# Side chain by side chain: a nanobody against an AraC effector-binding domain

A phenylalanine on one of the target's helices sits where all three binding loops of a nanobody meet. The target is an AraC effector-binding domain-containing protein from the Sinorhizobium/Ensifer group.

Target sequence: MDAIYEIAERPAQRITGRLWDGTFVEAADGAIHRLIAETQEHRRRTHPRDHAALIGLSWNARPEGFSYLIGYVGEDRATFAAPEHMDLPAMRFATTMHHPEGGDVFVQYRKMFDWIAAAGYAVDTTHLHYREEYEAGFVSPSASSLRLMVPIR

Starting nanobody: QWQLVESGGGLVQAGGSLRLSCTASGFTFPIIQMGWYRQTAGNEREWVAWINLFGSIQYADSVKGRFTISRDNAKNTVYLQMNSLKPEDTAVYYCAALEISMKERIARDYWGQGTPVTVSS

Predicted starting complex, target first:
């Protein structure tokens, strides 16, 4: 399946959620997917008619692991007892939809970096390494699509 | 069959330069990060430099400003440019790679055979 790459903009916004920090082994073992499932389930209980996308943000990669904030745009005191926040400026992204049949998400990121370079953009890691958007019905990368977003300038 | 092929080691005088390279091939899943470690006799392997798919780079304090890591993603090759070498940089340098698949729930570290670097005073 050939990916379709686009430029998307997101306004200045606060993302409110839960901070995860862990190893690549823990993430591969499903730690982030379980956090996503828990967060979406709780959001459905507190905001039953809301179809807002769940946002994942990473900015602190290191040899053994990374940090990941998982949450929603805006303030959300009802969903999170002790929330963490990230305030982002207006940003541009290279973006694509990753589908389960398209293989591993990191294959898609590799192709996105190639596209970014070929299109004449530069990756901008000033605020984030990447952003992911999960539709309200997201189950897992093997069953559901997600939007991959790489900051650019 | 996976491979990590290292090159560029050798003997150099203090103040000199060497460039190491490591090419990853034959892996089933993406290599999302590569880096260099080094080991002197009788000591634990020491992290030197690291680079990932997203462009994040880190260096050990002892080499910051003297060593530069870079990656050619198309070739799955990482380079370590070592400048202003000191006798303390003498070690066997190991390439390391992280293979990962979130879909297949795999995260595995791999090591090269090592390439000796000797810096004479």
């Amino acid at each position: 399946m050939d990916a379709i790459y686009e430029i998307a903009e997101r306004p200045a916004q606060r993302i409110t959620g839960r901070l995860w920090d862990g190893t690549f082994v823990e993430a591969a073992d499903g730690a982030i997917h379980r956090l996503i499932a828990e967060t979406q389930e709780h959001r459905r209980r507190t905001h039953p008619r809301d179809h807002a996308a769940l946002i994942g943000l990473s900015w602190n990669a290191r040899p053994e692991g990374f940090s990941y904030l998982i949450g929603y745009v805006g303030e959300d005191r009802a969903t999170f007892a002790a929330p963490e926040h990230m305030d982002l400026p207006a940003m541009r992204f290279a973006t694509t939809m990753h589908h389960p049949e398209g293989g591993d998400v990191f294959v898609q990121y590799r192709k996105m970096f190639d596209w970014i370079a070929a299109a004449g953009y530069a990756v901008d890691t000033t605020h984030l390494h990447y952003r992911e958007e999960y539709e309200a019905g997201f189950v897992s990368p093997s069953a559901s699509s997600l939007r991959l977003m790489v900051p650019i300038r | 069959q996976w491979q990590l092929v290292e090159s560029g080691g050798g003997l150099v005088q203090a103040g000199g330069s060497l460039r190491l390279s490591c090419t990853a091939s034959g892996f089933t899943f993406p290599i999302i990060q590569m880096g260099w470690y080094r080991q002197t006799a009788g000591n634990e392997r020491e992290w030197v430099a690291w680079i990932n798919l997203f462009g994040s780079i880190q260096y050990a304090d002892s080499v910051k400003g003297r060593f530069t890591i870079s990656r050619d993603n198309a070739k799955n090759t990482v380079y370590l440019q070592m400048n202003s070498l000191k006798p303390e940089d003498t070690a066997v340098y190991y390439c390391a790679a992280l293979e990962i698949s979130m879909k297949e729930r795999i995260a595995r570290d791999y090591w090269g055979q090592g390439t000796p670097v000797t810096v004479s005073s």

Numbering runs sequentially along each chain and follows no antibody scheme. That phenylalanine is the target's F106, and the site also takes in its F24, A61 to P63, D104 and F113. Every structure and binding outcome here is a computer's prediction, and none has been measured. Each trial ranks a variant against the best design so far.

Trial 1. Predicted binding, given P30A/S101G/A107W, drops sharply. In the starting binder, P30 rests against the target's F106 and V107, S101 hydrogen-bonds to target D104, and A107 touches target V25. The variant cannot be placed reliably. A lost hydroxyl, looser loops or an oversized tryptophan could each be responsible.

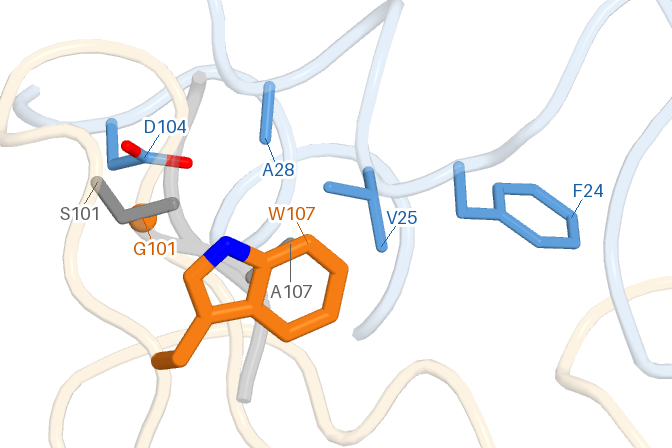
A107W and S101G near target F24, V25, A28 and D104, with old side chains in gray, new ones in orange and target residues in blue. Only one of the repeated predictions is pictured each time, with dashes for its possible hydrogen bonds; a bond that most other predictions lack is treated as absent in the text.

Trial 2. The modelled interaction between the target and the L53Y/F54Y/I100D variant suffers badly. All three original side chains make nonpolar contacts: L53 with target R110 and F113, F54 with target F106, Y109, F113 and Y130, and I100 with target F24 and F106. No dependable complex emerges. A charge between two phenylalanines looks costly, though the tyrosines may contribute.

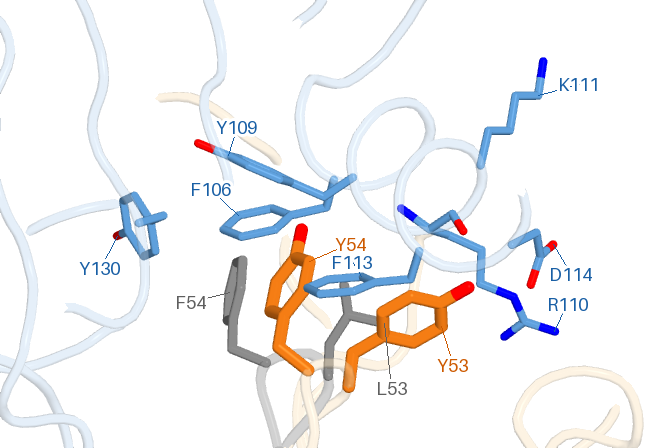
F54Y and L53Y, overlaid on the earlier pose, among target F106, Y109, R110, F113 and Y130.

Trial 3. Should K103V be made, recognition of the target is expected to deteriorate. The binder's K103 hydrogen-bonds to the backbone of target P100, while its own backbone bonds to target D104. The variant's position is uncertain, but valine has neither lysine's reach nor its amine, so it probably forfeits the bond to target P100.

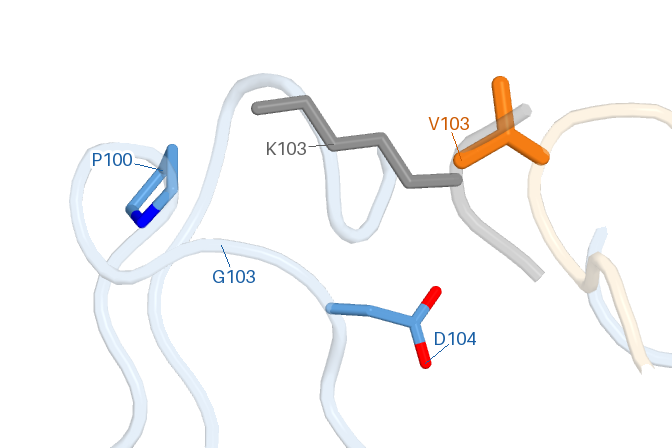
K103V, overlaid on the earlier pose, beside target P100, G103 and D104.

Trial 4. Given N52M/S56L/R105N, computed binding rises. The binder's N52 and S56 only graze target A61, whereas methionine and leucine settle against it. R105N gives up a salt bridge and a hydrogen bond with target D29, but also removes a positive charge near target R34. Meanwhile, binder F54 trades target F106 and Y109 for T125. Better nonpolar coverage may explain the gain, although no change is tested alone. All three are carried forward.

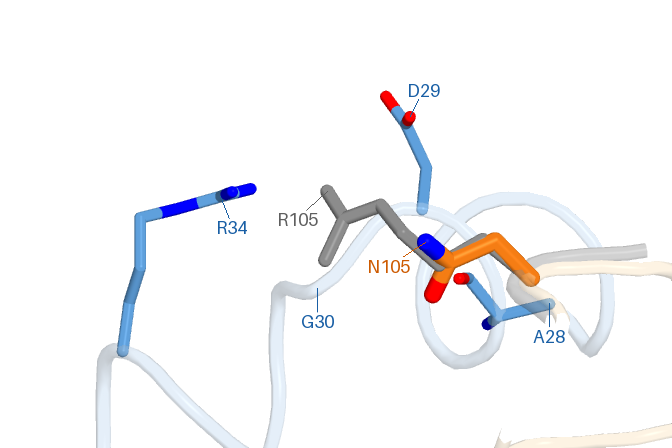
R105N beside target A28, D29, G30 and R34.

Trial 5. With L98P, the predicted interaction suffers heavily. The binder's L98 leans on target F24 from the base of CDR3, and the variant finds no convincing fit. Proline shortens the side chain and constrains the backbone, which could both remove that contact and misdirect the loop.

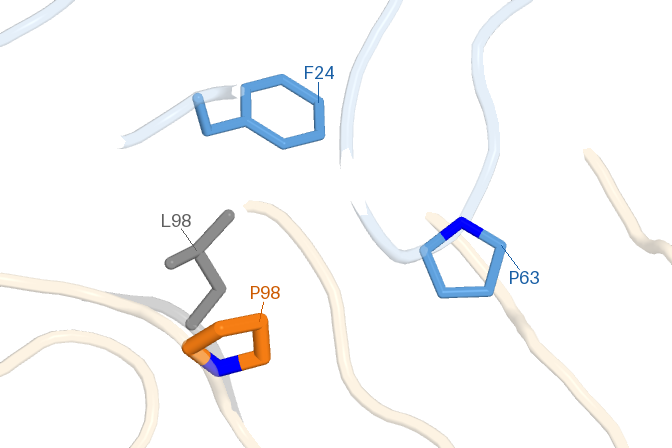
L98P, overlaid on the earlier pose, with target F24 and P63.

Trial 6. Should I31Y/L53I/I100V be made, modelled recognition deteriorates greatly. The binder's I31 has no lasting contact, but L53 meets target R110 and F113, and I100 meets target F24 and F106. The new contacts are unresolved. Even conservative changes alter branching and reach, which may spoil the packing, and the added tyrosine cannot be ruled out either.

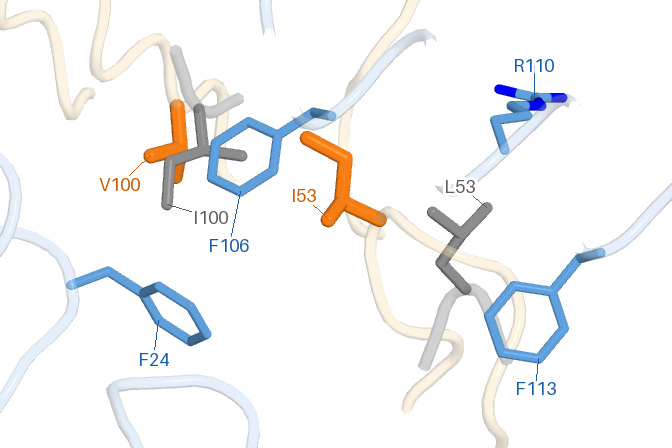
I100V and L53I with target F24, F106, R110 and F113.

Trial 7. Binding, given K103R/E104G, is predicted to drop steeply. The binder's K103 engages target P100 and D104, while its E104 only brushes target D104. The variant has no trustworthy placement. Keeping the positive charge is not enough here: arginine may fit poorly where lysine sits, or glycine may leave the loop too flexible.

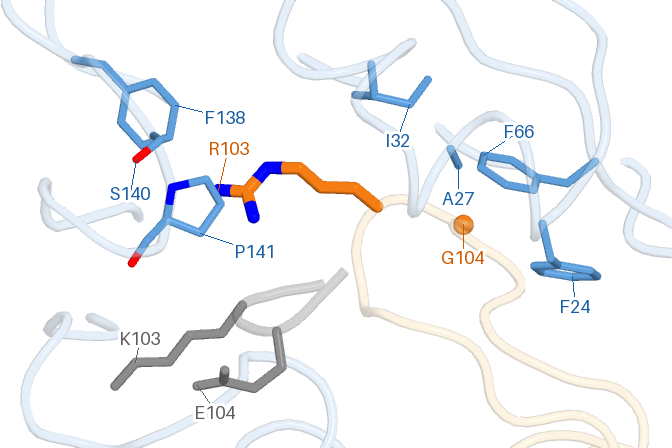
K103R and E104G, overlaid on the earlier pose, with target residues including F24, A27, I32 and F138.

Trial 8. The computed interaction between the target and the Q33I/I100V variant suffers severely. The binder's Q33 lies against target P63 and hydrogen-bonds to its backbone, a bond isoleucine's side chain cannot make. Valine also offers less surface to target F24 and F106. Without a reliable structure, either loss is a plausible cause.

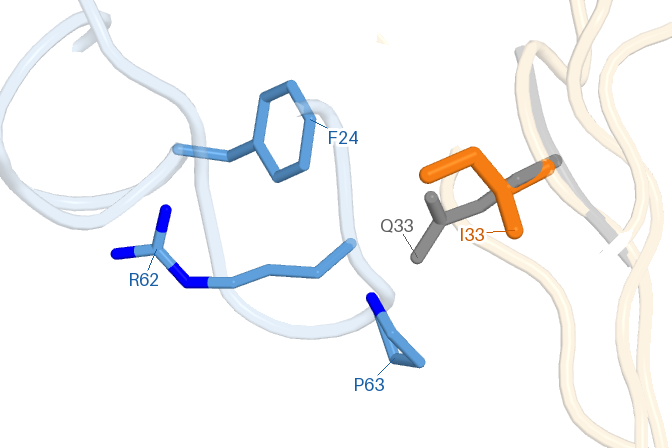
Q33I, overlaid on the earlier pose, near target F24, R62 and P63.

Trial 9. Should I100F be made, recognition is predicted to improve greatly. Phenylalanine keeps isoleucine's contacts with target F24 and F106 and extends to target A27 and A28. The binder's M102 adjusts, gaining target I32 while losing target A28, F106 and a backbone bond to D104. The larger ring seems to fill this aromatic patch more completely, and as the only change it earns the credit. It joins the best design so far.

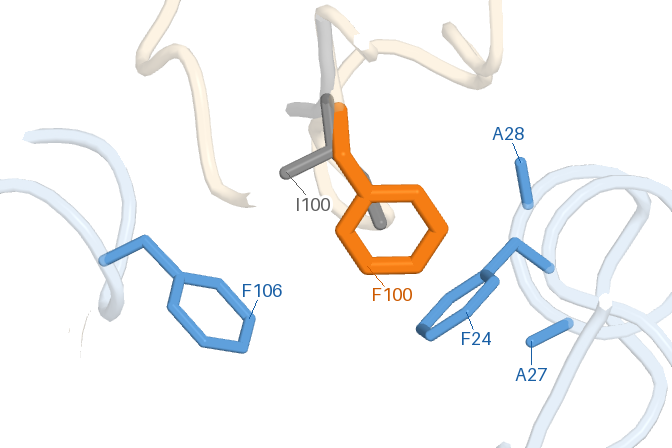
I100F among target F24, A27, A28 and F106.

Trial 10. Given Q33L, modelled binding falls a long way. Leucine keeps neither glutamine's hydrogen bond nor its packing at target P63. The whole nanobody shifts, parting its M52 from target A61, its F54 from target T125 and its K103 from target P100. This single change suggests that the glutamine helps hold the binder in register.

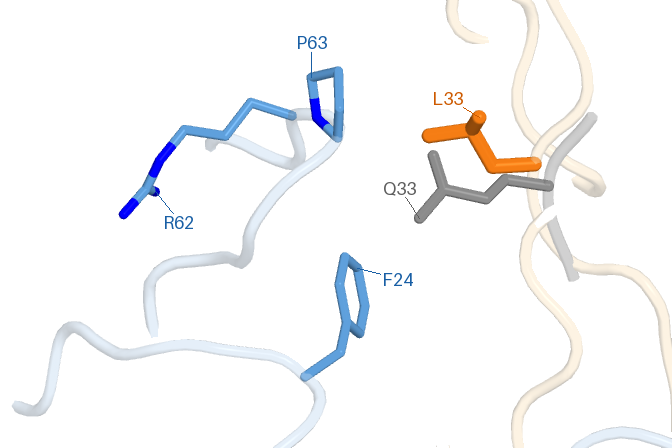
Q33L near target F24, R62 and P63.

Trial 11. For P30T/I31Y, the expected interaction is much poorer. The binder's P30 sits against target F106 and V107, while I31 just skims target R110. The variant's arrangement cannot be pinned down. Losing proline's rigid ring or adding a bulky neighbour might distort CDR1.

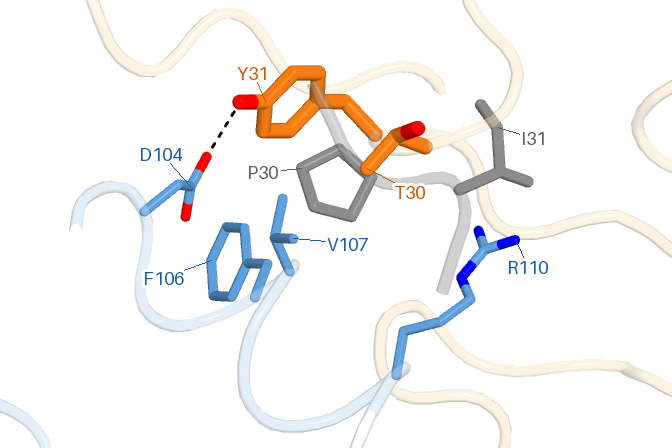
P30T and I31Y with target D104, F106, V107 and R110.

Trial 12. Should M52N/L56V/N105R be made, predicted recognition continues about unaltered. Binder positions 52 and 56 loosen their hold on target A61, but valine finds target T125 and H129. Arginine regains the hydrogen bond to the backbone of target D29, along with the like charge of target R34 nearby. Gains and losses may cancel, and the changes are not kept.

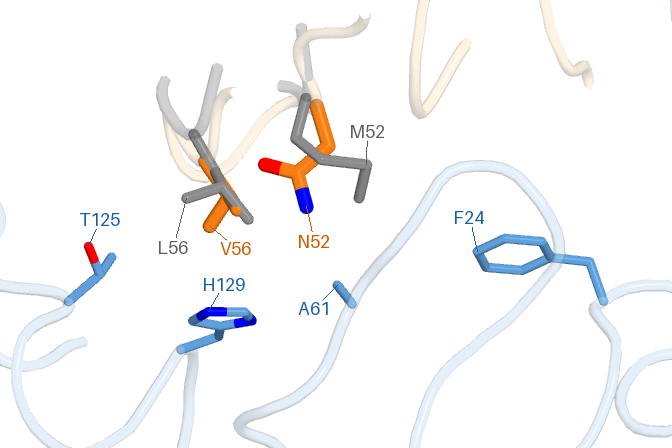
L56V and M52N with target F24, A61, T125 and H129.

Trial 13. Computed binding, given I31V/L98I/S101K, drops sharply. The binder's I31 is peripheral, but L98 contacts target F24 and S101 bonds to target D104. Lysine might seem a natural partner for that aspartate, yet no credible complex results. It may be too long to replace serine, or the reshaped side chains at 31 and 98 may be at fault.

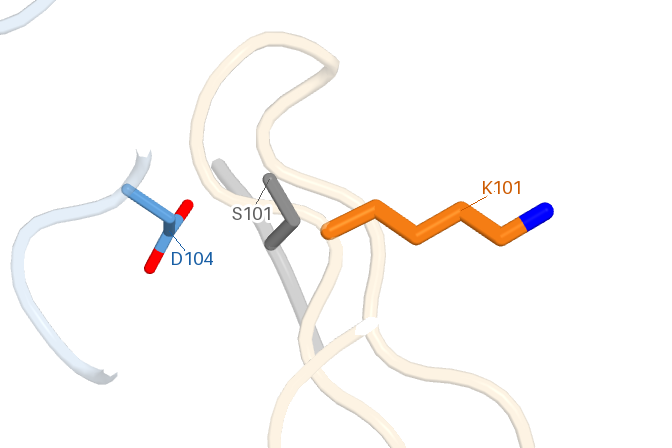
S101K, overlaid on the earlier pose, beside target D104.

Trial 14. The modelled interaction between the target and the E104Y/N105R variant benefits. The binder's E104 has no stable partner, whereas tyrosine lies against target D104, as binder S101 now does too. Arginine bonds to the backbone of target D29, despite target R34 close by. Added packing and a less negative loop plausibly suit these acidic residues, though each change's share is unknown. Both are kept.

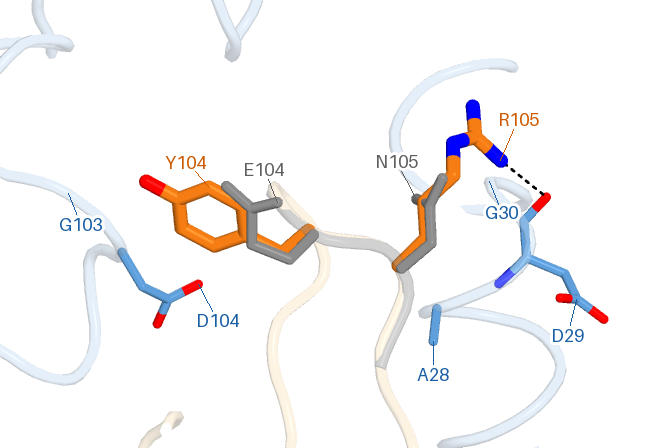
N105R and E104Y with target A28, D29, G30, G103 and D104.

Trial 15. Should P30R/W50F/F54N be made, recognition is expected to deteriorate greatly. Arginine forms a salt bridge with target D104 but leaves target F106, and binder F50 still covers target A61 to P63. Asparagine hydrogen-bonds to target Y130 but gives up target A61, F113, T125 and H129. The binder's L53 also loses target R110 and F113, and its S101 loses the bond to target D104. The new polar bonds apparently cannot repay these losses.

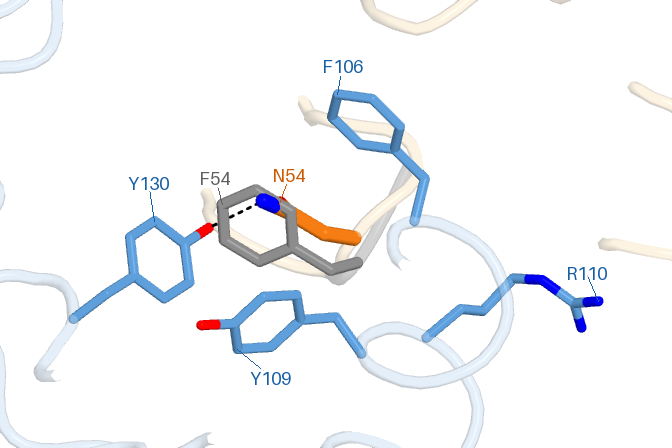
F54N, with the old binder overlaid on the new pose, near target F106, Y109, R110 and Y130.

The best design overall comes from trial 14 and is predicted to bind far better than the start. It carries N52M/S56L/I100F/E104Y, with position 105 back at its original arginine.

Final nanobody: QWQLVESGGGLVQAGGSLRLSCTASGFTFPIIQMGWYRQTAGNEREWVAWIMLFGLIQYADSVKGRFTISRDNAKNTVYLQMNSLKPEDTAVYYCAALEFSMKYRIARDYWGQGTPVTVSS

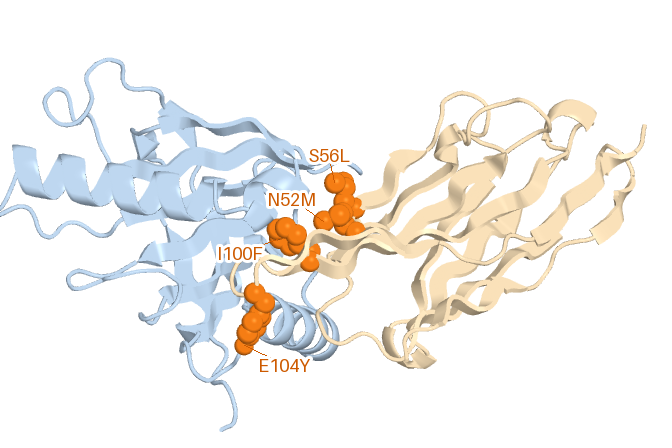
The final complex, with the target in pale blue, the binder in pale orange and side chains that differ from the start as orange spheres.

Above all, the predictions favor an aromatic ring at binder position 100, set against target F24, A27, A28 and F106. Single changes also support glutamine at 33 and lysine at 103, which bond to the target's backbone, and leucine over proline at 98.

Grouped changes give softer guidance. They favor nonpolar bulk at binder positions 50 and 52 to 54, facing the target from A61 across to F113 and Y130. They also favor proline at 30, serine at 101 and tyrosine at 104 around target D104. Arginine at 105 is less certain, since improved variants arise both with and without it.

The predictions argue against swapping the backbone-binding side chains for purely nonpolar ones or putting proline at the base of CDR3. More tentatively, they disfavor a small or charged residue at binder position 100, and trading broad hydrophobic contact for a new salt bridge or hydrogen bond.